# A nanobody against an amidohydrolase-related protein from Austwickia

The surface this nanobody covers is largely helical, with acidic side chains set among small hydrophobic ones, a tyrosine and a histidine. It belongs to an amidohydrolase-related domain-containing protein from Austwickia sp., and the sequence shown may be a single domain of it. All structures and outcomes here were computed, and none was measured.

Target sequence: MNGYVLNDRAVVNAYGLIEDKRFVVGTDWDSSHPTPADQAAFLEAHSWDTFALWHLAVDEGAAEETMARHQFAVGDFTRVHRSALVRCVERARAGQHHVLEEAAQELLHRLDTKAGIDLGK

Starting nanobody: QVQLVESGGGLVQAGGSLRLSCAASGSTSSLSSMGWYRQAPGKERELVAAIFISLGLTYYADSVKGRFTISRDNAKNTVYLQMNSLKPEDTAVYYCAALNLSVSKTYWGQGTQVTVSS

Predicted complex (target, then binder):
Amino acid sequence: MNGYVLNDRAVVNAYGLIEDKRFVVGTDWDSSHPTPADQAAFLEAHSWDTFALWHLAVDEGAAEETMARHQFAVGDFTRVHRSALVRCVERARAGQHHVLEEAAQELLHRLDTKAGIDLGK
Amino acid sequence: QVQLVESGGGLVQAGGSLRLSCAASGSTSSLSSMGWYRQAPGKERELVAAIFISLGLTYYADSVKGRFTISRDNAKNTVYLQMNSLKPEDTAVYYCAALNLSVSKTYWGQGTQVTVSS
């Protein structure tokens, strides 16, 4: 039984990126997510703490300083992707991770509001 | 469904403090977050601070970190914004907002004017 723990700092970081309009809509997350090589390159230039800011969850069952420890990616290390947040909601819902689902839904709603996607009719 | 009433705005000298209040009424048990936005003339409305009710997290814009504090009185369904060390750049109409995630609806107050003079 894997326990994902919400990364509070990642939620706040993503919120700030969204408010600064550092996000993209209209991508396909399967095509857009960083590859293992992209992740390794990021870690050569940045700390594990900075890597963690791009992931909503910590898998406490995984070893420290591993990519597997950081789950529920929200973007590409430059911008938050709407498609990544949608994937986070879907994955959290399927795994019954209610806290993660709520966090991803808040971020997605804020992104959509900032982008003008869900303005009322 | 949800009504938001702001109070506490006014005129204050730079370096001073104000405390804004936002009382929520109606279907408040369904709210996922509440926050404060501000809009200065000729500028877009910007998020100042938010409280995530069930998550227990807070967000602050960089421009107000260390000076403003958002808090919530659970018993009164009221959210506060304590604004310290106020600057002329904080002059704006401040709006309370509340989000119901289940229906993706944001509710807005009518706003309260904050004016910071030098």
């Amino acid at each position: 039984m894997n326990g994902y723990v919400l990364n509070d700092r990642a939620v706040v970081n993503a919120y700030g990126l969204i408010e600064d309009k550092r996000f993209v809509v209209g991508t396909d997350w399967d095509s857009s997510h960083p590859t293992p090589a992209d992740q390794a390159a990021f870690l050569e230039a940045h700390s594990w703490d900075t890597f963690a800011l791009w992931h909503l969850a910590v898998d406490e069952g995984a070893a420290e300083e591993t990519m597997a420890r950081h789950q529920f990616a929200v973007g590409d290390f430059t911008r938050v992707h709407r498609s990544a947040l949608v994937r986070c909601v879907e994955r959290a819902r399927a795994g019954q991770h209610h806290v993660l689902e709520e966090a991803a839904q808040e971020l997605l709603h804020r992104l959509d509001t900032k982008a003008g996607i869900d303005l009322g009719k | 469904q949800v009504q938001l009433v702001e109070s506490g705005g006014g005129l204050v000298q730079a370096g001073g403090s104000l405390r804004l209040s936002c009382a929520a009424s109606g279907s408040t048990s369904s709210l996922s977050s509440m926050g404060w936005y501000r809009q200065a003339p000729g500028k877009e409305r910007e998020l100042v601070a938010a409280i995530f009710i069930s998550l227990g997290l807070t967000y602050y814009a960089d421009s107000v970190k260390g000076r403003f504090t958002i808090s919530r009185d659970n018993a009164k369904n009221t959210v506060y914004l304590q604004m310290n060390s106020l600057k002329p750049e904080d002059t704006a109409v401040y709006y309370c907002a509340a989000l119901n995630l289940s229906v993706s609806k944001t509710y807005w107050g009518q706003g309260t004017q904050v004016t910071v003079s030098s």

Numbering is sequential along each chain, with no antibody scheme applied. In the starting model, CDR1 hydrogen-bonded to the target's Glu106, CDR2 reached across from its Asp8 and Tyr15 to Glu102, and CDR3 lay against its His109. Every mutation was in the nanobody and was made on the current lead, the best design up to that point.

## 1. Leu57 to Tyr

Leu57, in CDR2, rested against the target's Asp8 and Val11. Here tyrosine lowered predicted binding sharply. The variant could not be placed reliably on the target, perhaps because a long, rigid ring did not fit where the leucine had.

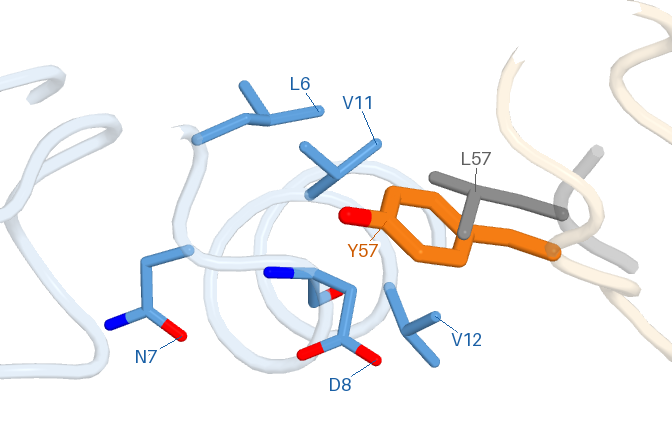
Leu57 to Tyr near Asp8 and Val11, with the old side chain gray, the new one orange and target residues blue. The close-ups each come from a single predicted structure, whose polar contacts are dashed; the description keeps to bonds found in a majority of the models.

## 2. Leu55 to Asn

Leu55, also in CDR2, lay against the target's Glu102 and Ala103. After the mutation to asparagine, the binder was predicted to bind far more loosely.

Asn55 only grazed the target's Leu6 and Val99, and the pose shifted. The binder's Ser32 lost its hydrogen bond to Glu106, while Leu47 and Tyr59 came away from Glu19. A polar amide was probably a poor substitute in this rather greasy spot.

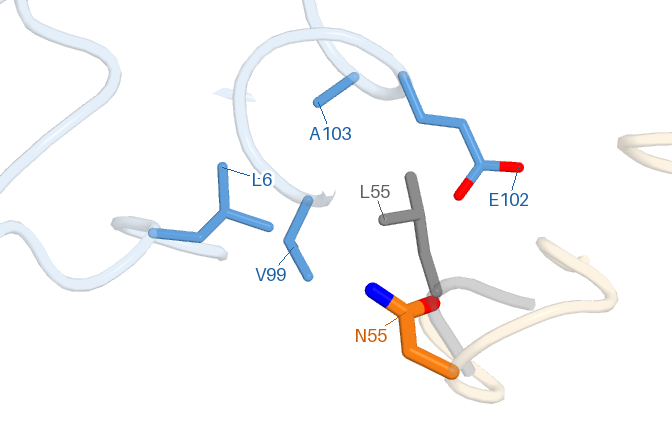
Leu55 to Asn, with the target's Leu6, Val99, Glu102 and Ala103.

## 3. Leu101 to Ile

Leu101, in CDR3, sat against the target's Gln105, Glu106 and His109. When isoleucine was introduced, predicted binding improved, and this variant became the current lead.

Ile101 kept the same partners, and framework Tyr37 actually lost its hydrogen bond to the target's Arg110. The contacts did not explain the gain, though the branched side chain may have suited the helix surface better.

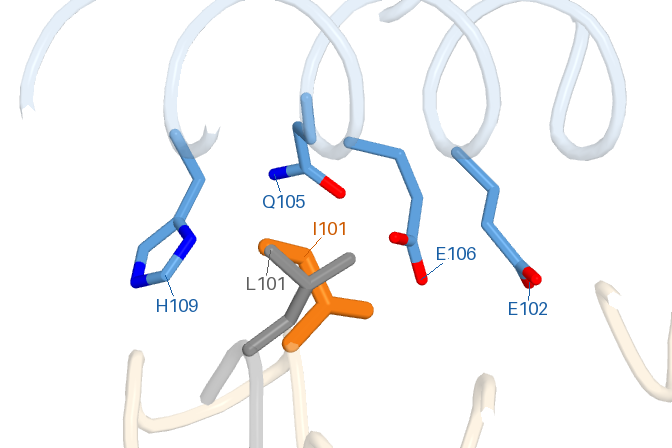
Leu101 to Ile, with the target's Gln105, Glu106 and His109.

## 4. Leu57 to Asp and Thr58 to Glu

In CDR2, Leu57 contacted the target's Asp8 and Val11, while Thr58 just brushed Val12. Put simply, the two acids made the binder stick much less tightly in the prediction.

No dependable pose emerged. A carboxylate at 57 would trade hydrophobic contact for likely repulsion from Asp8, but the two mutations could not be judged separately.

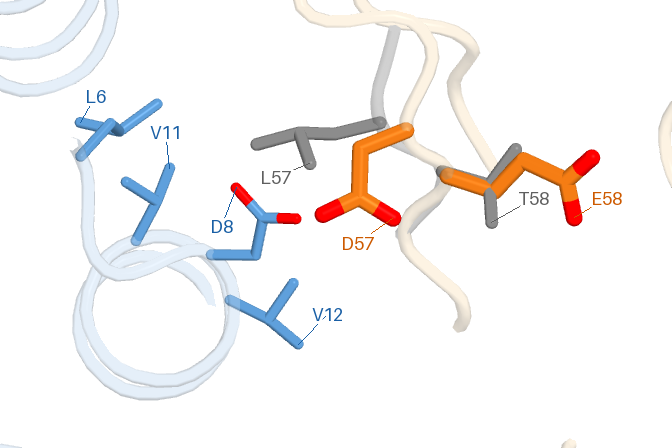
Leu57 to Asp and Thr58 to Glu, laid onto the earlier design's pose near the target's Asp8, Val11 and Val12.

## 5. Leu57 to Ile and Ser104 to Phe

This variant altered Leu57, beside the target's Asp8 and Val11, along with CDR3's Ser104, at the edge of His109. Set against the current lead, it was predicted to bind far more weakly.

Ile57 retained both partners, Phe104 remained peripheral, and the binder's Phe52 even gained contact with Val11. Nothing in these contacts accounted for the drop or showed which mutation caused it.

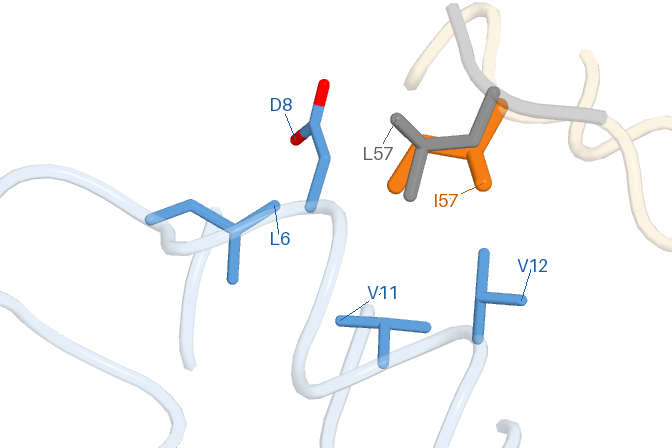
Leu57 to Ile, with the target's Leu6, Asp8, Val11 and Val12.

## 6. Leu55 to Val

In the current lead, Leu55 nestled against the target's Val99, Glu102 and Ala103. The computed verdict on valine was that it destabilized binding.

Val55 made only glancing contact with Val99, although the binder's Phe52 picked up Val11. Taken with the asparagine result, this suggested that position 55 needed reach as well as hydrophobicity.

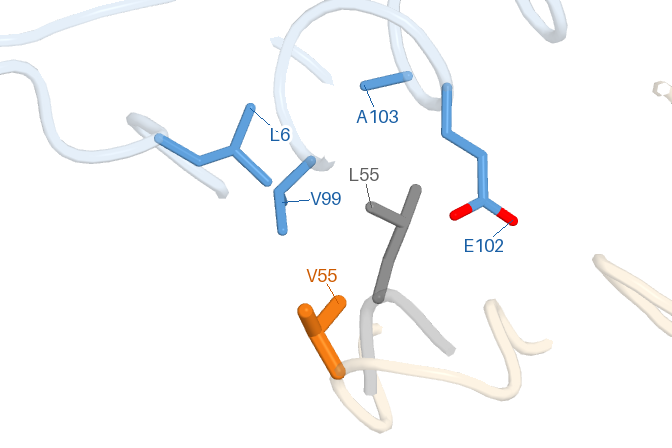
Leu55 to Val, with the target's Val99, Glu102 and Ala103.

## 7. Ser33 to Tyr and Ser104 to Asp

Ser33, in CDR1, hydrogen-bonded to the target's Glu106, and Ser104 lay lightly against His109. Here the two mutations cut predicted binding steeply.

The model found no convincing arrangement for the complex. Tyrosine could hardly put its hydroxyl where the short serine had, though Asp104 may also have contributed.

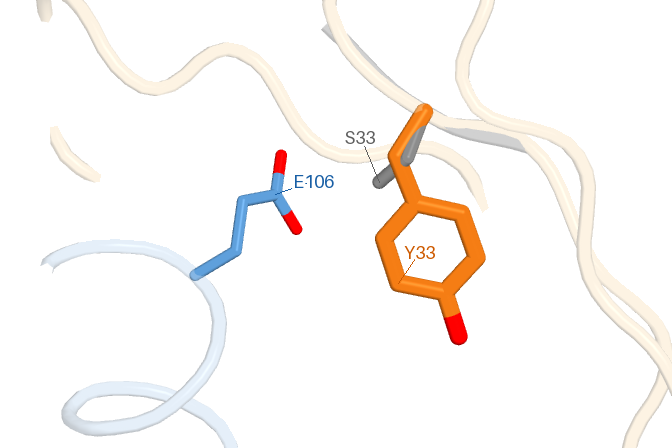
Ser33 to Tyr, laid onto the earlier design's pose beside the target's Glu106.

## 8. Ser33 to Trp

This time Ser33, the hydrogen-bond partner of the target's Glu106, was mutated alone. With tryptophan there, the binder was expected to bind far more loosely.

Again the pose was uncertain. A large aromatic at 33 was thus enough to do the damage, probably by crowding Glu106 and removing the serine's bond.

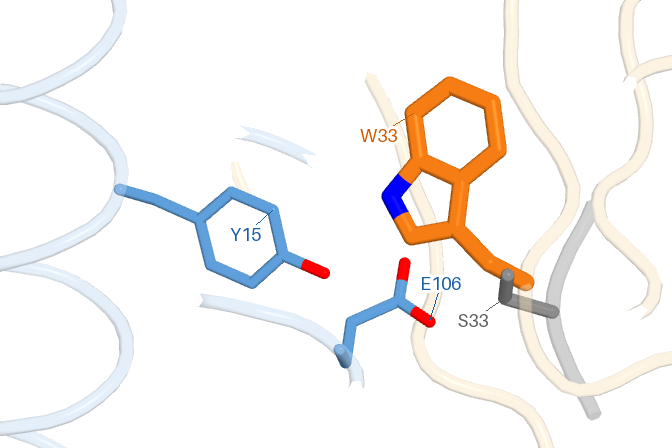
Ser33 to Trp, with the target's Tyr15 and Glu106.

## 9. Val103 to Gln and Thr106 to Asp

In CDR3, Val103 had no persistent target contact, and Thr106 only skimmed the target's His109 in the current lead. When both mutations were introduced, predicted binding held about steady, and neither was kept.

Gln103 found no lasting partner. Asp106 hydrogen-bonded to His109, and the bond from the binder's Tyr37 to Arg110 returned. Extra hydrogen bonds evidently did not guarantee a gain, perhaps because such groups also interact well with water.

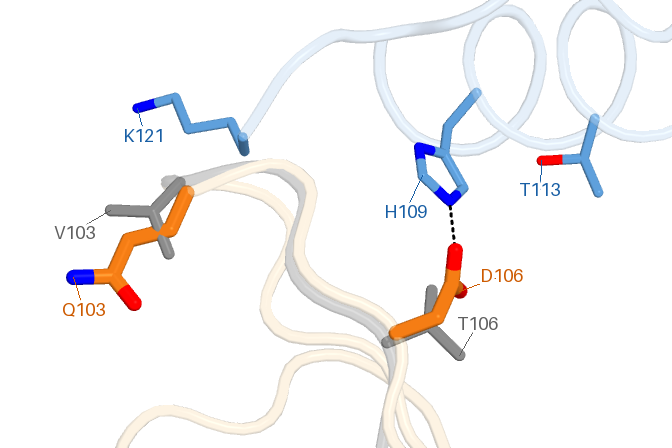
Thr106 to Asp and Val103 to Gln, with the target's His109, Thr113 and Lys121.

## 10. Tyr59 to Gly and Ile101 to Ser

CDR2's Tyr59 covered the target's Tyr15 and Gly16, while Ile101 lay along Gln105, Glu106 and His109. Together, glycine and serine made the modelled binder stick far less tightly.

It had no well-defined pose. Stripping packing surface from two loops at once was the likely cause, with each mutation's share unknown.

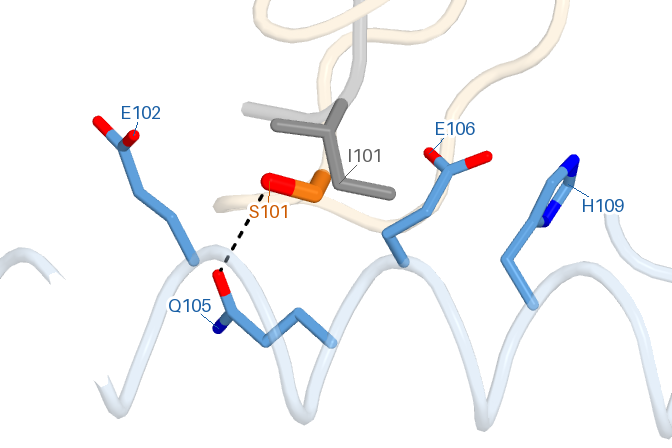
Ile101 to Ser, with the target's Gln105, Glu106 and His109.

## 11. Leu99 to Met and Ile101 to Thr

Both CDR3 residues leaned on the target's His109, and Ile101 also met Gln105 and Glu106. Compared with the current lead, the variant was predicted to bind more weakly.

Yet Met99 added contact with the target's Arg110, Thr101 kept its partners, and Tyr37 regained its hydrogen bond. Threonine's polarity or methionine's flexibility may have carried a cost that the contacts did not reveal.

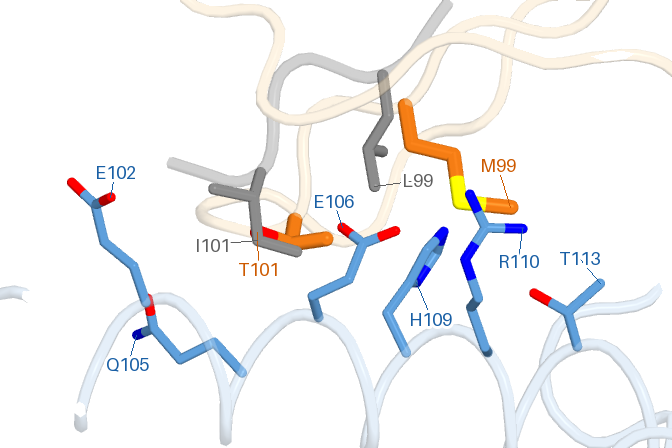
Ile101 to Thr and Leu99 to Met, with the target's Gln105, Glu106, His109 and Arg110.

## 12. Ser32 to Arg

Ser32 supplied CDR1's other hydrogen bond to the target's Glu106. Arginine was judged strongly destabilizing for predicted binding.

No trustworthy pose was obtained. Although its charge complemented the glutamate, arginine was probably too long for a place where serine already reached.

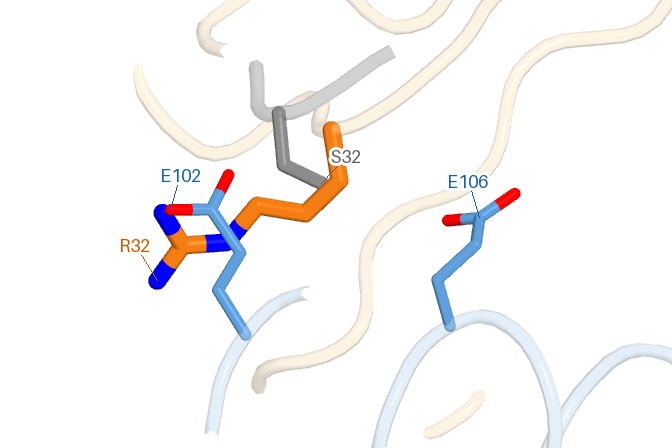
Ser32 to Arg, with the target's Glu102 and Glu106.

## 13. Leu57 to Tyr

The first mutation was repeated on the lead carrying Ile101, where Leu57 still met the target's Asp8 and Val11. Here too, tyrosine greatly lowered predicted binding.

The pose was again unresolved, which strengthened the inference that this site had little room for a ring.

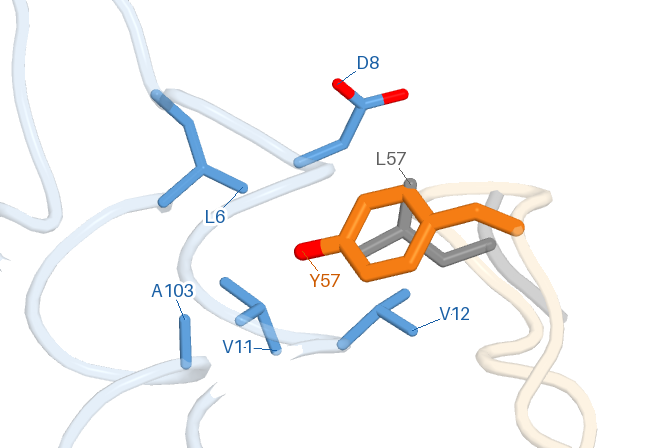
Leu57 to Tyr, with the target's Asp8, Val11, Val12 and Ala103.

## 14. Ser54 to Arg and Leu57 to Ile

In CDR2, Ser54 hydrogen-bonded to the target's Glu102, and Leu57 rested on Asp8 and Val11. After these mutations, the binder was predicted to bind more tightly, and both passed into the new lead.

Arg54 lay along Glu102 and formed a salt bridge with it, while Ile57 preserved leucine's contacts. The salt bridge was an appealing explanation, but arginine was never tested alone. Isoleucine was at least tolerated here, casting suspicion on Phe104 in variant 5.

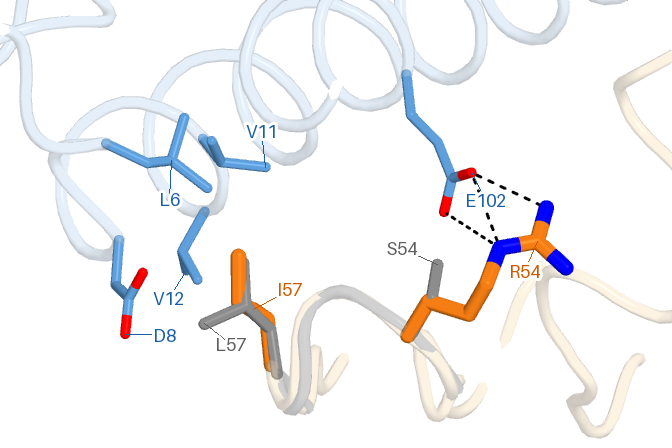
Leu57 to Ile and Ser54 to Arg, with the target's Asp8, Val11 and Glu102.

## 15. Ser104 to Arg and Thr106 to Asp

Ser104 and Thr106 each made only slight contact with the target's His109. When arginine and aspartate were introduced, predicted binding improved, and this variant took over as lead.

Asp106 hydrogen-bonded to His109 and the binder's Tyr37 again bonded to Arg110, while Arg104 stayed peripheral. Those same bonds had brought no net gain in variant 9. Arginine may have helped through longer-range attraction to this acidic target, but the background also differed, so the credit belonged to the pair.

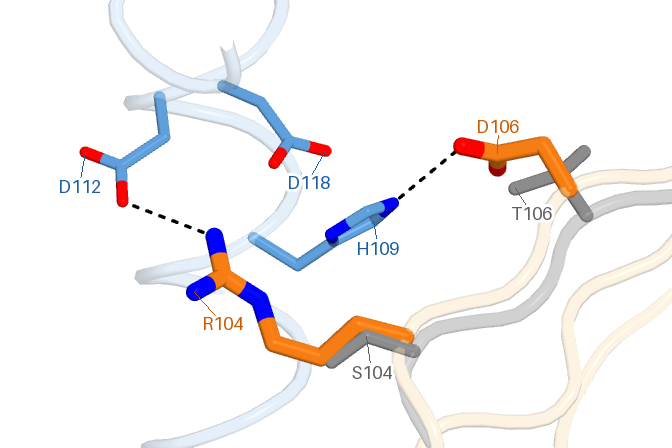
Ser104 to Arg and Thr106 to Asp, with the target's His109, Asp112 and Asp118.

## 16. Ile101 to Val

Ile101 now touched the target's Glu102 as well as Gln105, Glu106 and His109. In short, valine left the binder sticking about as tightly as before in the model, and isoleucine was retained.

Val101 kept only Gln105 and Glu106, and the binder's Arg54 and Leu55 lost packing against Glu102. Its Leu47 gained contact with Tyr15, while Arg104 came near the target's like-charged Arg82. Despite these shifts, a smaller branched hydrophobe appeared sufficient.

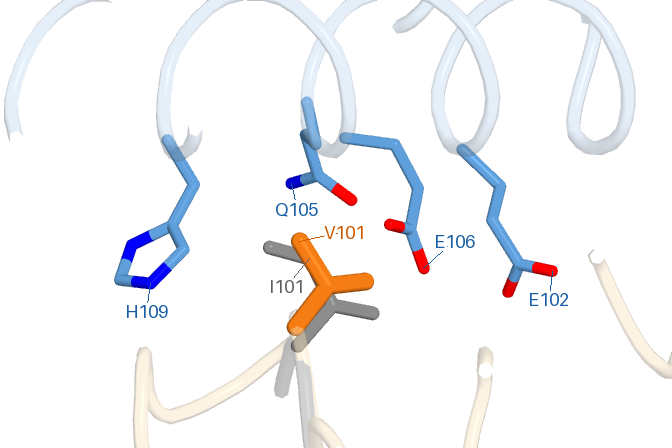
Ile101 to Val, with the target's Glu102, Gln105, Glu106 and His109.

## The final design

The best design was variant 15, which carried Ser54 to Arg, Leu57 to Ile, Leu101 to Ile, Ser104 to Arg and Thr106 to Asp. Its interface was modelled with confidence, and its predicted binding was far better than the starting nanobody's.

Final nanobody: QVQLVESGGGLVQAGGSLRLSCAASGSTSSLSSMGWYRQAPGKERELVAAIFIRLGITYYADSVKGRFTISRDNAKNTVYLQMNSLKPEDTAVYYCAALNISVRKDYWGQGTQVTVSS

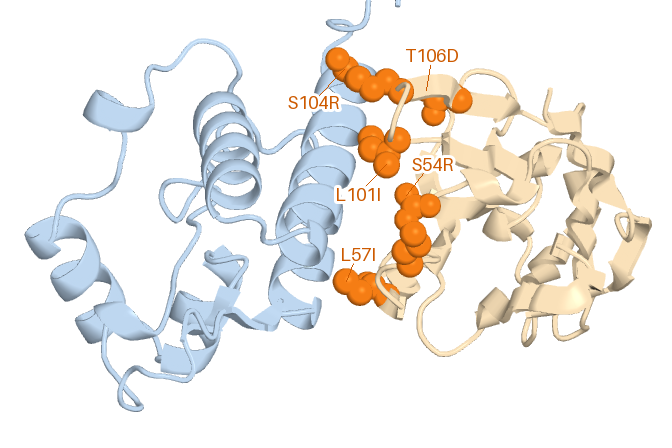
The whole final complex, with the target pale blue, the binder pale orange and side chains that differ from the start as orange spheres.

## What this target wants from a binder

The predictions favored small serines at binder positions 32 and 33, hydrogen-bonding to the target's Glu106. Around them they favored aliphatic packing: leucine at 55 against Val99 and Ala103, leucine or isoleucine at 57 against Asp8 and Val11, and isoleucine or valine at 101 against Gln105 and Glu106.

The final model also kept the binder's Phe52 and Tyr59 on the target's Tyr15, and Leu99 on His109. Framework Tyr37, Glu44 and Leu47 met the target's Arg110, Lys21 and Glu19 respectively. None of these positions was tested alone.

Charge was favored in particular combinations: Arg54, facing the target's Glu102, with Ile57, and Arg104 with Asp106, which bonded to His109. The predictions argued against bulk at 32 or 33, tyrosine at 57, and a shorter or polar residue at 55. Less certainly, since the mutations came in pairs, they disfavored acids at 57 and 58, phenylalanine at 104, glycine at 59 and polar residues at 101.